# Mutating a nanobody against a Myxococcales protein

The target is the carboxypeptidase regulatory-like domain-containing protein from a Myxococcales bacterium.

Target sequence: MHQPLRVVRAWLIGCCVATTLAACTTPVTPILPPLTISTPDVNGDVSITGDADAEAIVFGYNEMRGTGVITTADAVGRYQLVLGADVGDDISVWQRIGTHDGPPRIVTVPGP

Starting nanobody, numbered sequentially along the chain: EVQLVESGGGLVQAGGSLRLSCVASGITLSGKSLAWYRQPPGNERDWVATIFISGTLYADSVKGRFTVSRDNAKNTLYLQMNSLEPEDTATYYCWDYKSDIWGQGTLVTVSS

Predicted complex (target, then binder):
Amino acid sequence: MHQPLRVVRAWLIGCCVATTLAACTTPVTPILPPLTISTPDVNGDVSITGDADAEAIVFGYNEMRGTGVITTADAVGRYQLVLGADVGDDISVWQRIGTHDGPPRIVTVPGP
Amino acid sequence: EVQLVESGGGLVQAGGSLRLSCVASGITLSGKSLAWYRQPPGNERDWVATIFISGTLYADSVKGRFTVSRDNAKNTLYLQMNSLEPEDTATYYCWDYKSDIWGQGTLVTVSS
Repeated sequence: MHQPLRVVRAWLIGCCVATTLAACTTPVTPILPPLTISTPDVNGDVSITGDADAEAIVFGYNEMRGTGVITTADAVGRYQLVLGADVGDDISVWQRIGTHDGPPRIVTVPGP
Repeated sequence: EVQLVESGGGLVQAGGSLRLSCVASGITLSGKSLAWYRQPPGNERDWVATIFISGTLYADSVKGRFTVSRDNAKNTLYLQMNSLEPEDTATYYCWDYKSDIWGQGTLVTVSS
């Protein structure tokens, strides 16, 4: 049912191209596409990289530790998060566009 | 065999409340991240809420009105829905991200 591949939502409804920005249908903030996660480095940190909506806030939350980090995706949507984690920890990763959080993607920290 | 079974759906007047249940078998819900999704008639599934080990995240459309919780002793995930609106009409599903298991869904109809 739920696909691992990114599903691109169609934006091509009578939304706001022409005259004003007054009335758009606000889409739900999408789940992040598949991301890359490293093994922990010598400092115990993992690196998560991927694509988000341009300039979206991207959150990484280590569920096992209750700790998190944030970053802002760049103008082309690239992001990197660095956070402390052990092999086997679950990291929840999601984006916020404006004030609207999207669903998290959950990844497990891989071993070497 | 892993199963998730939703219940508690029904017809309710706008402004009313319902509590949905999702009972798991074949897996233990304690220590897992779980989600509620909903599918309005004729539309795609929309994310509603996620419960982490130590936190919760809600779609903006339900924030402040819906509360997700779990009862580990009963191996059950709950969705408390208050201040229901006709736009909340949908089939509601619970989902376990790691196993990629969905429930069969429970229909909620909110009449105006």

All structures here are computational predictions, and every outcome is calculated from the modelled interface rather than measured.

## Round 1

Q: In the binder's CDR2, Thr50, Phe52 and Leu57 all touch target Pro104, and the latter two also meet Trp94. What happens with lysine in place of Thr50, alanine in place of Phe52 and tryptophan in place of Leu57?

A: The modelled interaction gets much weaker, and no reliable pose emerges. Reshaping three neighbours at once probably spoils their fit against this nonpolar patch.

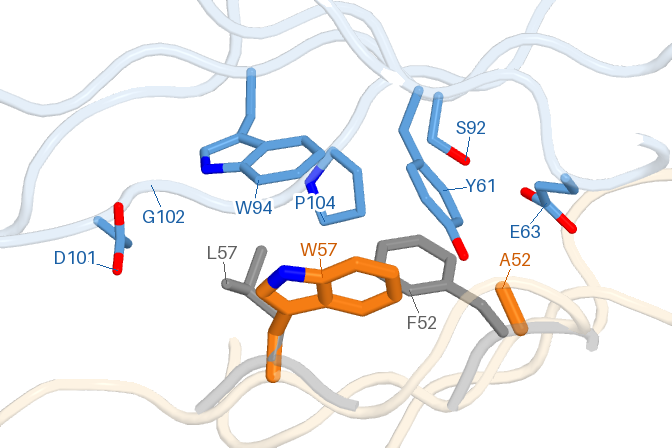
Trp57 and Ala52 overlaid on the incumbent's pose near target Trp94 and Pro104, with old side chains gray, new ones orange and target residues blue. Dashes in these pictures mark polar contacts in a single prediction; the text counts only contacts that most of the models share.

## Round 2

Q: The starting design remains the incumbent. Its Ser33, in CDR1, hydrogen-bonds to target Glu63, while Phe52 rests against target Ser92, Trp94 and Pro104. What about asparagine in place of Ser33 and tyrosine in place of Phe52?

A: The pair is predicted to be strongly deleterious, leaving the binder's placement uncertain. Tyrosine's hydroxyl may be costly to bury, or asparagine may miss serine's bond.

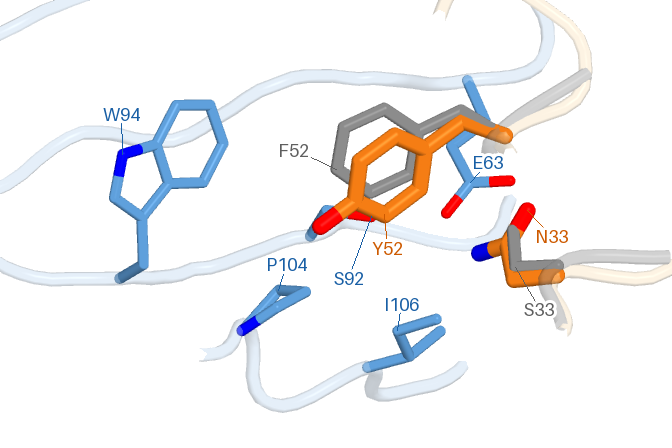
Tyr52 and Asn33 on the incumbent's pose, near target Glu63 and Trp94.

## Round 3

Q: Suppose the binder has alanine in place of Phe52, which touches target Trp94, and threonine in place of Asp100, a CDR3 residue with no lasting target contact. What follows?

A: This is expected to be a far weaker binder. Its contacts are unresolved, but removing the ring plausibly leaves a cavity.

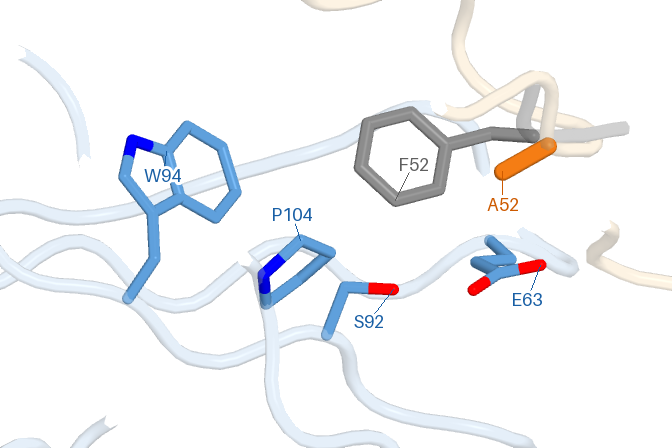
Ala52 on the incumbent's pose, near target Ser92, Trp94 and Pro104.

## Round 4

Q: Binder Ser33 and Ile53 contact target Glu63, and Thr50 touches target Pro104. How do arginine in place of Ser33, leucine in place of Thr50 and tyrosine in place of Ile53 fare?

A: They are predicted to diminish binding sharply, with no dependable pose. Arginine could pair with glutamate, but three enlarged side chains may crowd the interface.

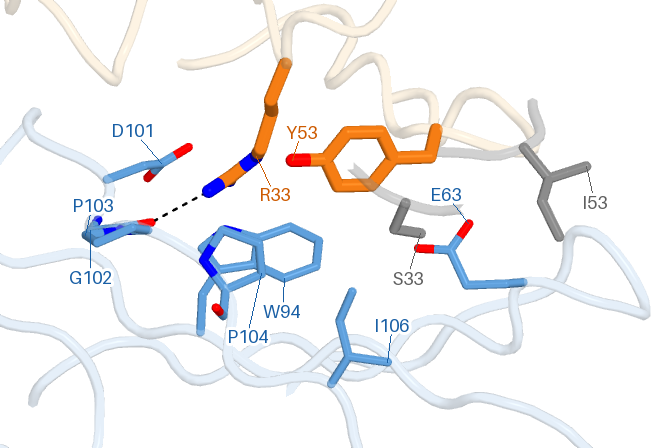
Tyr53 and Arg33, with target Glu63, Trp94 and Ile106.

## Round 5

Q: Binder Leu57 lies against target Trp94, Asp101 and Pro104, and CDR3's Tyr97 against target Ile106. What comes of tyrosine in place of Leu57 and asparagine in place of Tyr97?

A: Predicted affinity falls steeply. The binder cannot be placed with confidence, though both mutations add polarity where nonpolar contact probably matters.

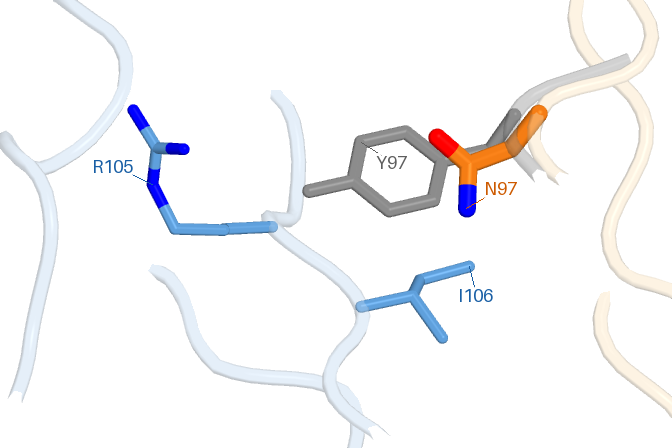
Asn97 on the incumbent's pose, beside target Arg105 and Ile106.

## Round 6

Q: Consider tyrosine in place of Ser33, the partner of target Glu63, with isoleucine in place of Leu57, beside target Trp94. Which way does the prediction move?

A: The modelled interaction becomes far weaker, with no settled arrangement. The ring may not fit at 33, or isoleucine's branch near the backbone may disturb packing.

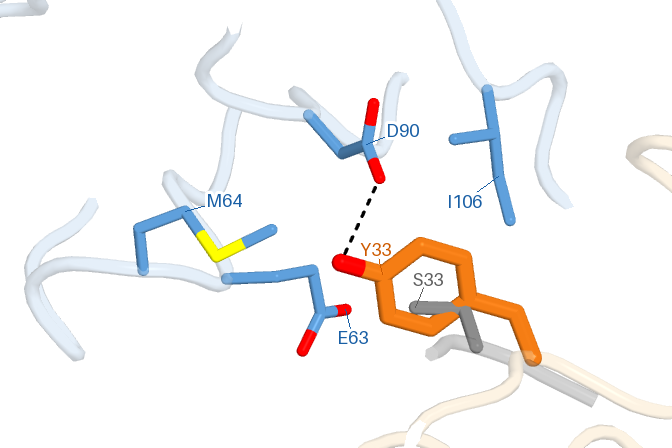
Tyr33, with target Glu63, Asp90 and Ile106.

## Round 7

Q: Binder Ser33 and Ser54 hydrogen-bond to target Glu63 and Tyr61, respectively. What do glutamate in place of Ser33 and arginine in place of Ser54 do?

A: They are expected to reduce affinity greatly. Repulsion between the new glutamate and target Glu63 is plausible, although there is no trustworthy pose to confirm it.

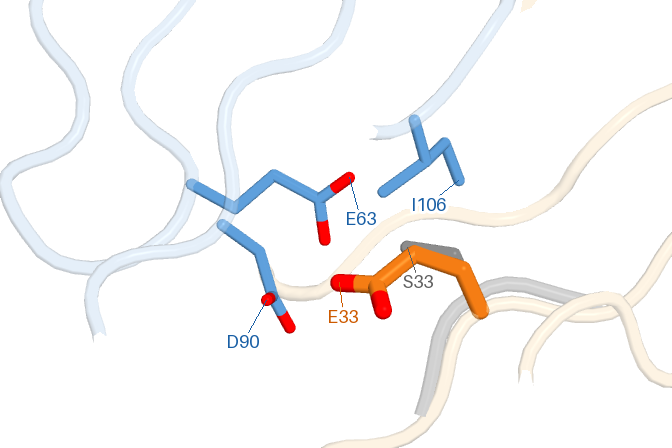
Glu33 on the incumbent's pose, near target Glu63 and Asp90.

## Round 8

Q: Binder Ser54 bonds to target Tyr61, Tyr97 touches target Ile106, and Lys98 forms a salt bridge with target Asp90. What about aspartate in place of Ser54, lysine in place of Tyr97 and glycine in place of Lys98?

A: The combination is predicted to be deleterious. Its contacts are uncertain, but glycine cannot keep the salt bridge, which may contribute.

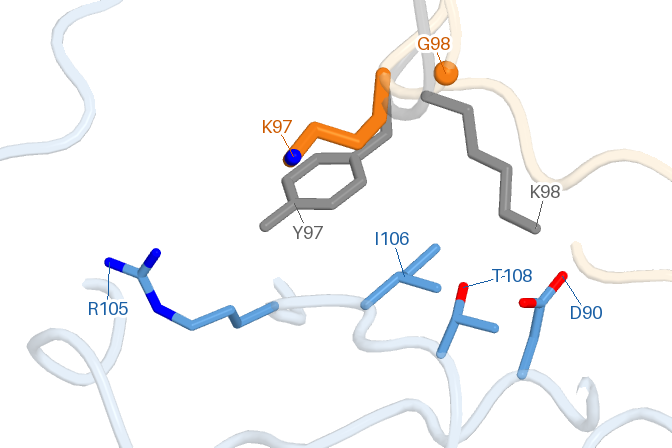
Lys97 and Gly98 on the incumbent's pose, near target Asp90 and Ile106.

## Round 9

Q: Binder Ser33 meets target Glu63, Leu57 meets target Trp94, and Asp100 has no regular partner. What results from histidine in place of Ser33, phenylalanine in place of Leu57 and leucine in place of Asp100?

A: A much weaker binder is expected. No convincing pose appears, perhaps because the two new rings are hard to accommodate.

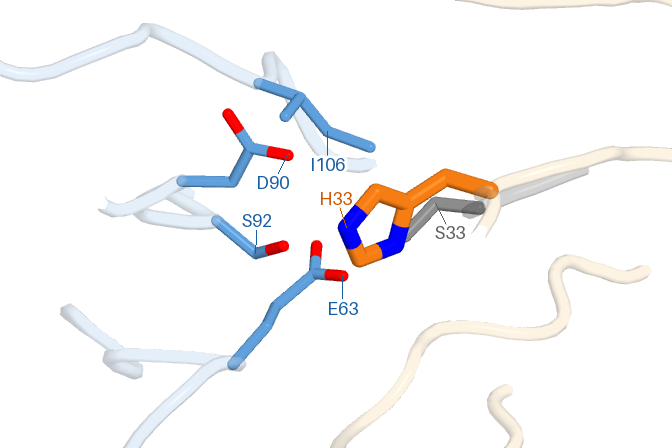
His33 on the incumbent's pose, near target Glu63 and Ile106.

## Round 10

Q: CDR3 reaches target Ile106 through Tyr97 and target Asp90 through Lys98. How does it fare with phenylalanine in place of Tyr97 and leucine in place of Lys98?

A: These mutations are predicted to diminish binding greatly, and the geometry is unresolved. Phenylalanine keeps the ring, so the lost charge is a natural suspect, though neither mutation is tested alone.

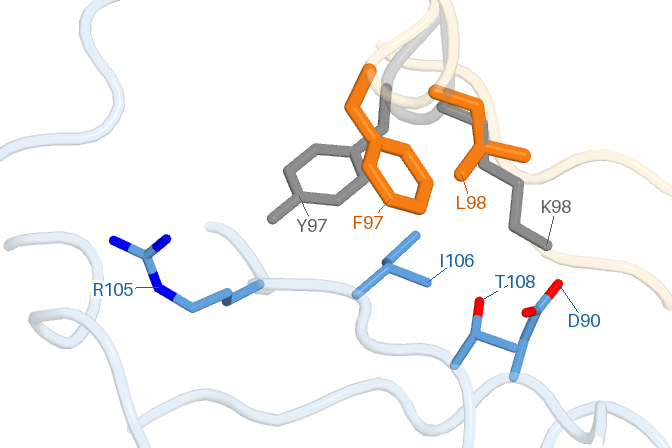
Phe97 and Leu98 on the incumbent's pose, near target Asp90 and Ile106.

## Round 11

Q: Binder Trp95 makes no consistent target contact, whereas Lys98 pairs with target Asp90. What happens with leucine in place of Trp95 and asparagine in place of Lys98?

A: The modelled interaction gets far weaker, without a reliable pose. Asparagine cannot form the salt bridge, and losing tryptophan might also unsettle CDR3.

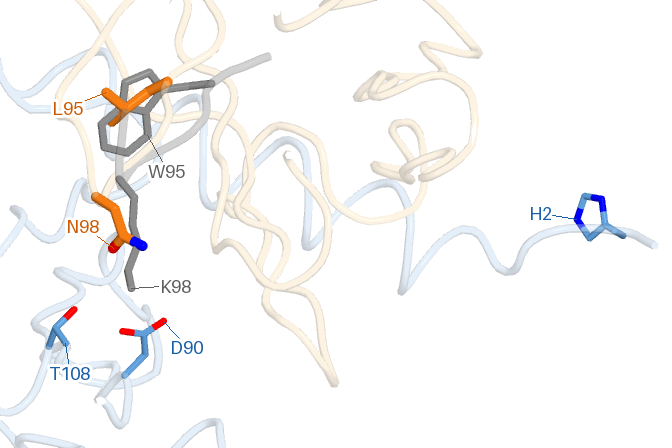
Asn98 and Leu95, with target His2, Asp90 and Thr108.

## Round 12

Q: Still in the starting design, Phe52 touches target Ser92, Trp94 and Pro104, and Tyr97 touches target Ile106. What about methionine in place of Phe52 and proline in place of Tyr97?

A: The pair is predicted to boost binding greatly, and this design becomes the incumbent. Met52 lies against target Glu63 and Pro104, while Pro97 keeps the Ile106 contact.

Other binder residues adjust. Ser33 gives up its bond to target Glu63 and touches Ile106, the backbone of binder Ile53 now bonds to Glu63, and binder Ser54 trades its bond to target Tyr61 for packing. Flexible methionine and loop-stiffening proline may let the surfaces settle together differently, but their contributions cannot be separated.

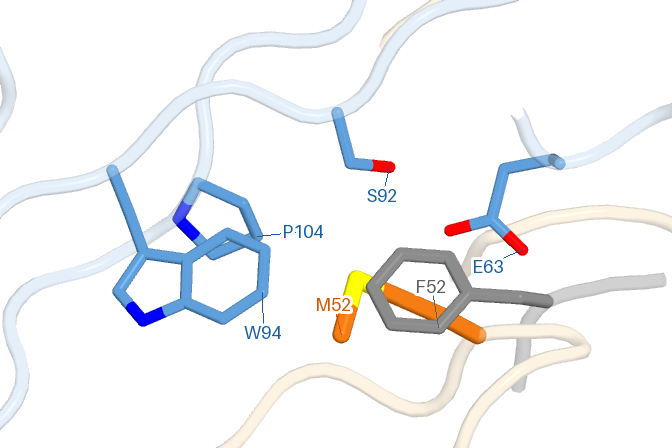
Met52, with target Glu63, Trp94 and Pro104.

## Round 13

Q: Binder Ser33 now touches target Ile106, Ile53 and Ser54 bond to target Glu63, and Ser54 also rests on target Tyr61. What follows from arginine in place of both Ser33 and Ile53, with tyrosine in place of Ser54?

A: The set is expected to reduce affinity, so the incumbent stays. Arg33 gains a salt bridge with target Glu63, Arg53 bonds to the backbone of target Met64, and Tyr54 meets target Tyr61 and Gly66. However, positions 53 and 54 lose their hydrogen bonds to Glu63, which may outweigh these gains.

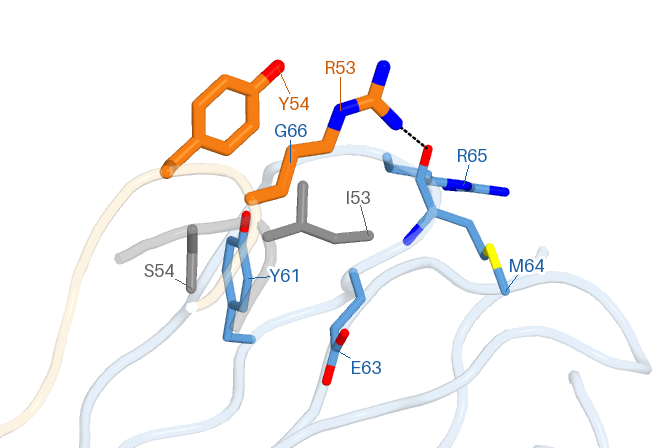
Tyr54 and Arg53, with target Tyr61, Glu63, Met64 and Gly66.

## Round 14

Q: Binder Ser33 touches target Ile106, Ser54 contacts target Tyr61 and Glu63, and Gly55 has no stable partner. How do glutamine in place of Ser33, arginine in place of Ser54 and phenylalanine in place of Gly55 fare?

A: Together they are predicted to be beneficial, and all three carry forward. Gln33 stays on Ile106, Arg54 bonds to the Glu63 backbone and touches target Gly66, and Phe55 meets target Tyr61 and Trp94. The added aromatic packing may more than offset binder Met52 leaving target Pro104. Arg54 also appears in round 7's setback, so a group's outcome is no verdict on each member.

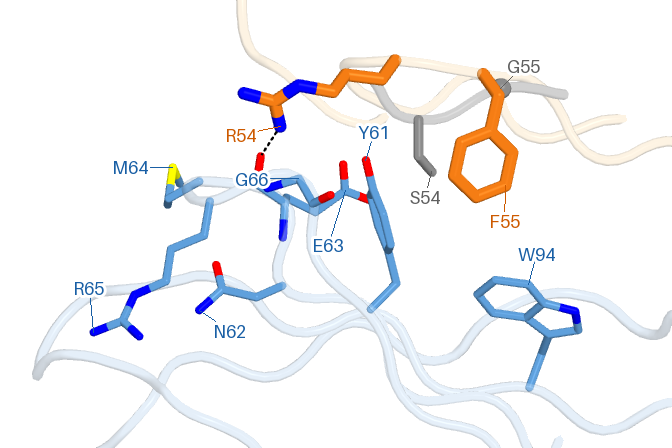
Arg54 and Phe55, with target Tyr61, Glu63, Gly66 and Trp94.

## Round 15

Q: Binder Arg54 engages target Glu63 and Gly66, while Leu57 covers target Trp94 and Pro104. What does isoleucine in place of both Arg54 and Leu57 do?

A: A weaker binder is expected, and neither mutation is kept. Ile57 retains leucine's partners, while Ile54 touches target Tyr61. Losing arginine's hydrogen bond is a plausible cause, although the altered shape at 57 could also matter.

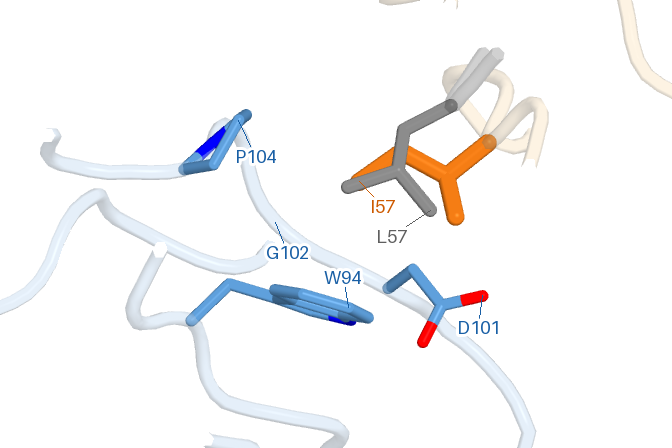
Ile57, with target Trp94 and Pro104.

## Round 16

Q: Binder Gln33 rests on target Ile106, and Met52 now on target Glu63 and Trp94. What comes of proline in place of Gln33 and leucine in place of Met52?

A: The pair is expected to enhance affinity, and both are kept. Pro33 retains the Ile106 contact, and Leu52 meets target Glu63 and Ser92. The contacts alone do not explain the gain, though less flexible residues may cost less to hold in position.

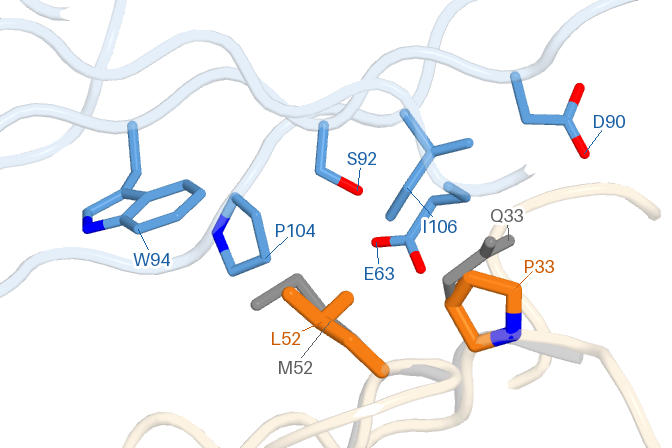
Leu52 and Pro33, with target Glu63, Ser92 and Ile106.

## What this target wants

The best design overall comes from round 16: EVQLVESGGGLVQAGGSLRLSCVASGITLSGKPLAWYRQPPGNERDWVATILIRFTLYADSVKGRFTVSRDNAKNTLYLQMNSLEPEDTATYYCWDPKSDIWGQGTLVTVSS

It differs from the start at Pro33, Leu52, Arg54, Phe55 and Pro97, has a confidently modelled interface and is expected to be a far stronger binder.

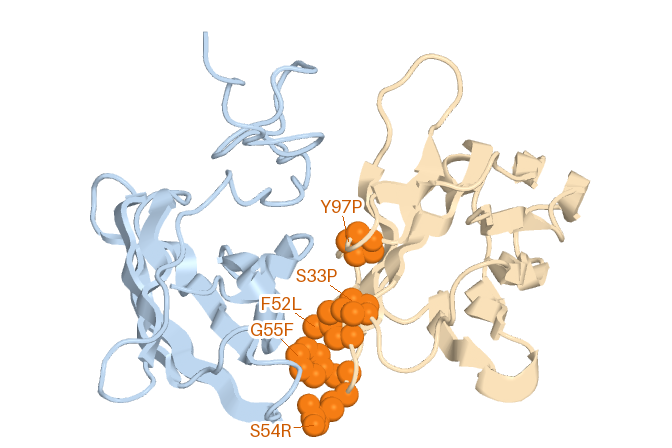
The final complex, with the target pale blue, the binder pale orange and side chains that differ from the start as orange spheres.

The predictions favor a largely nonpolar binding face. Binder Phe55 covers target Tyr61 and Trp94, while binder Leu57, Thr50 and framework Trp47 gather around target Pro104. Position 52 appears to suit leucine or methionine, and compact prolines at 33 and 97 meet target Ile106.

Polar contacts complete the modelled interface. Binder Arg54 and the Ile53 backbone hydrogen-bond to target Glu63, and framework Asp60 to target His100. Binder Lys63 and Lys98 supply positive charges for target Asp101 and Asp90, respectively.

The predictions disfavor designs that replace Lys98, Leu57, Thr50 or Ile53, put alanine or tyrosine at 52, or bring an acidic or aromatic side chain to 33. Because every round combines mutations, these preferences describe combinations more securely than single residues.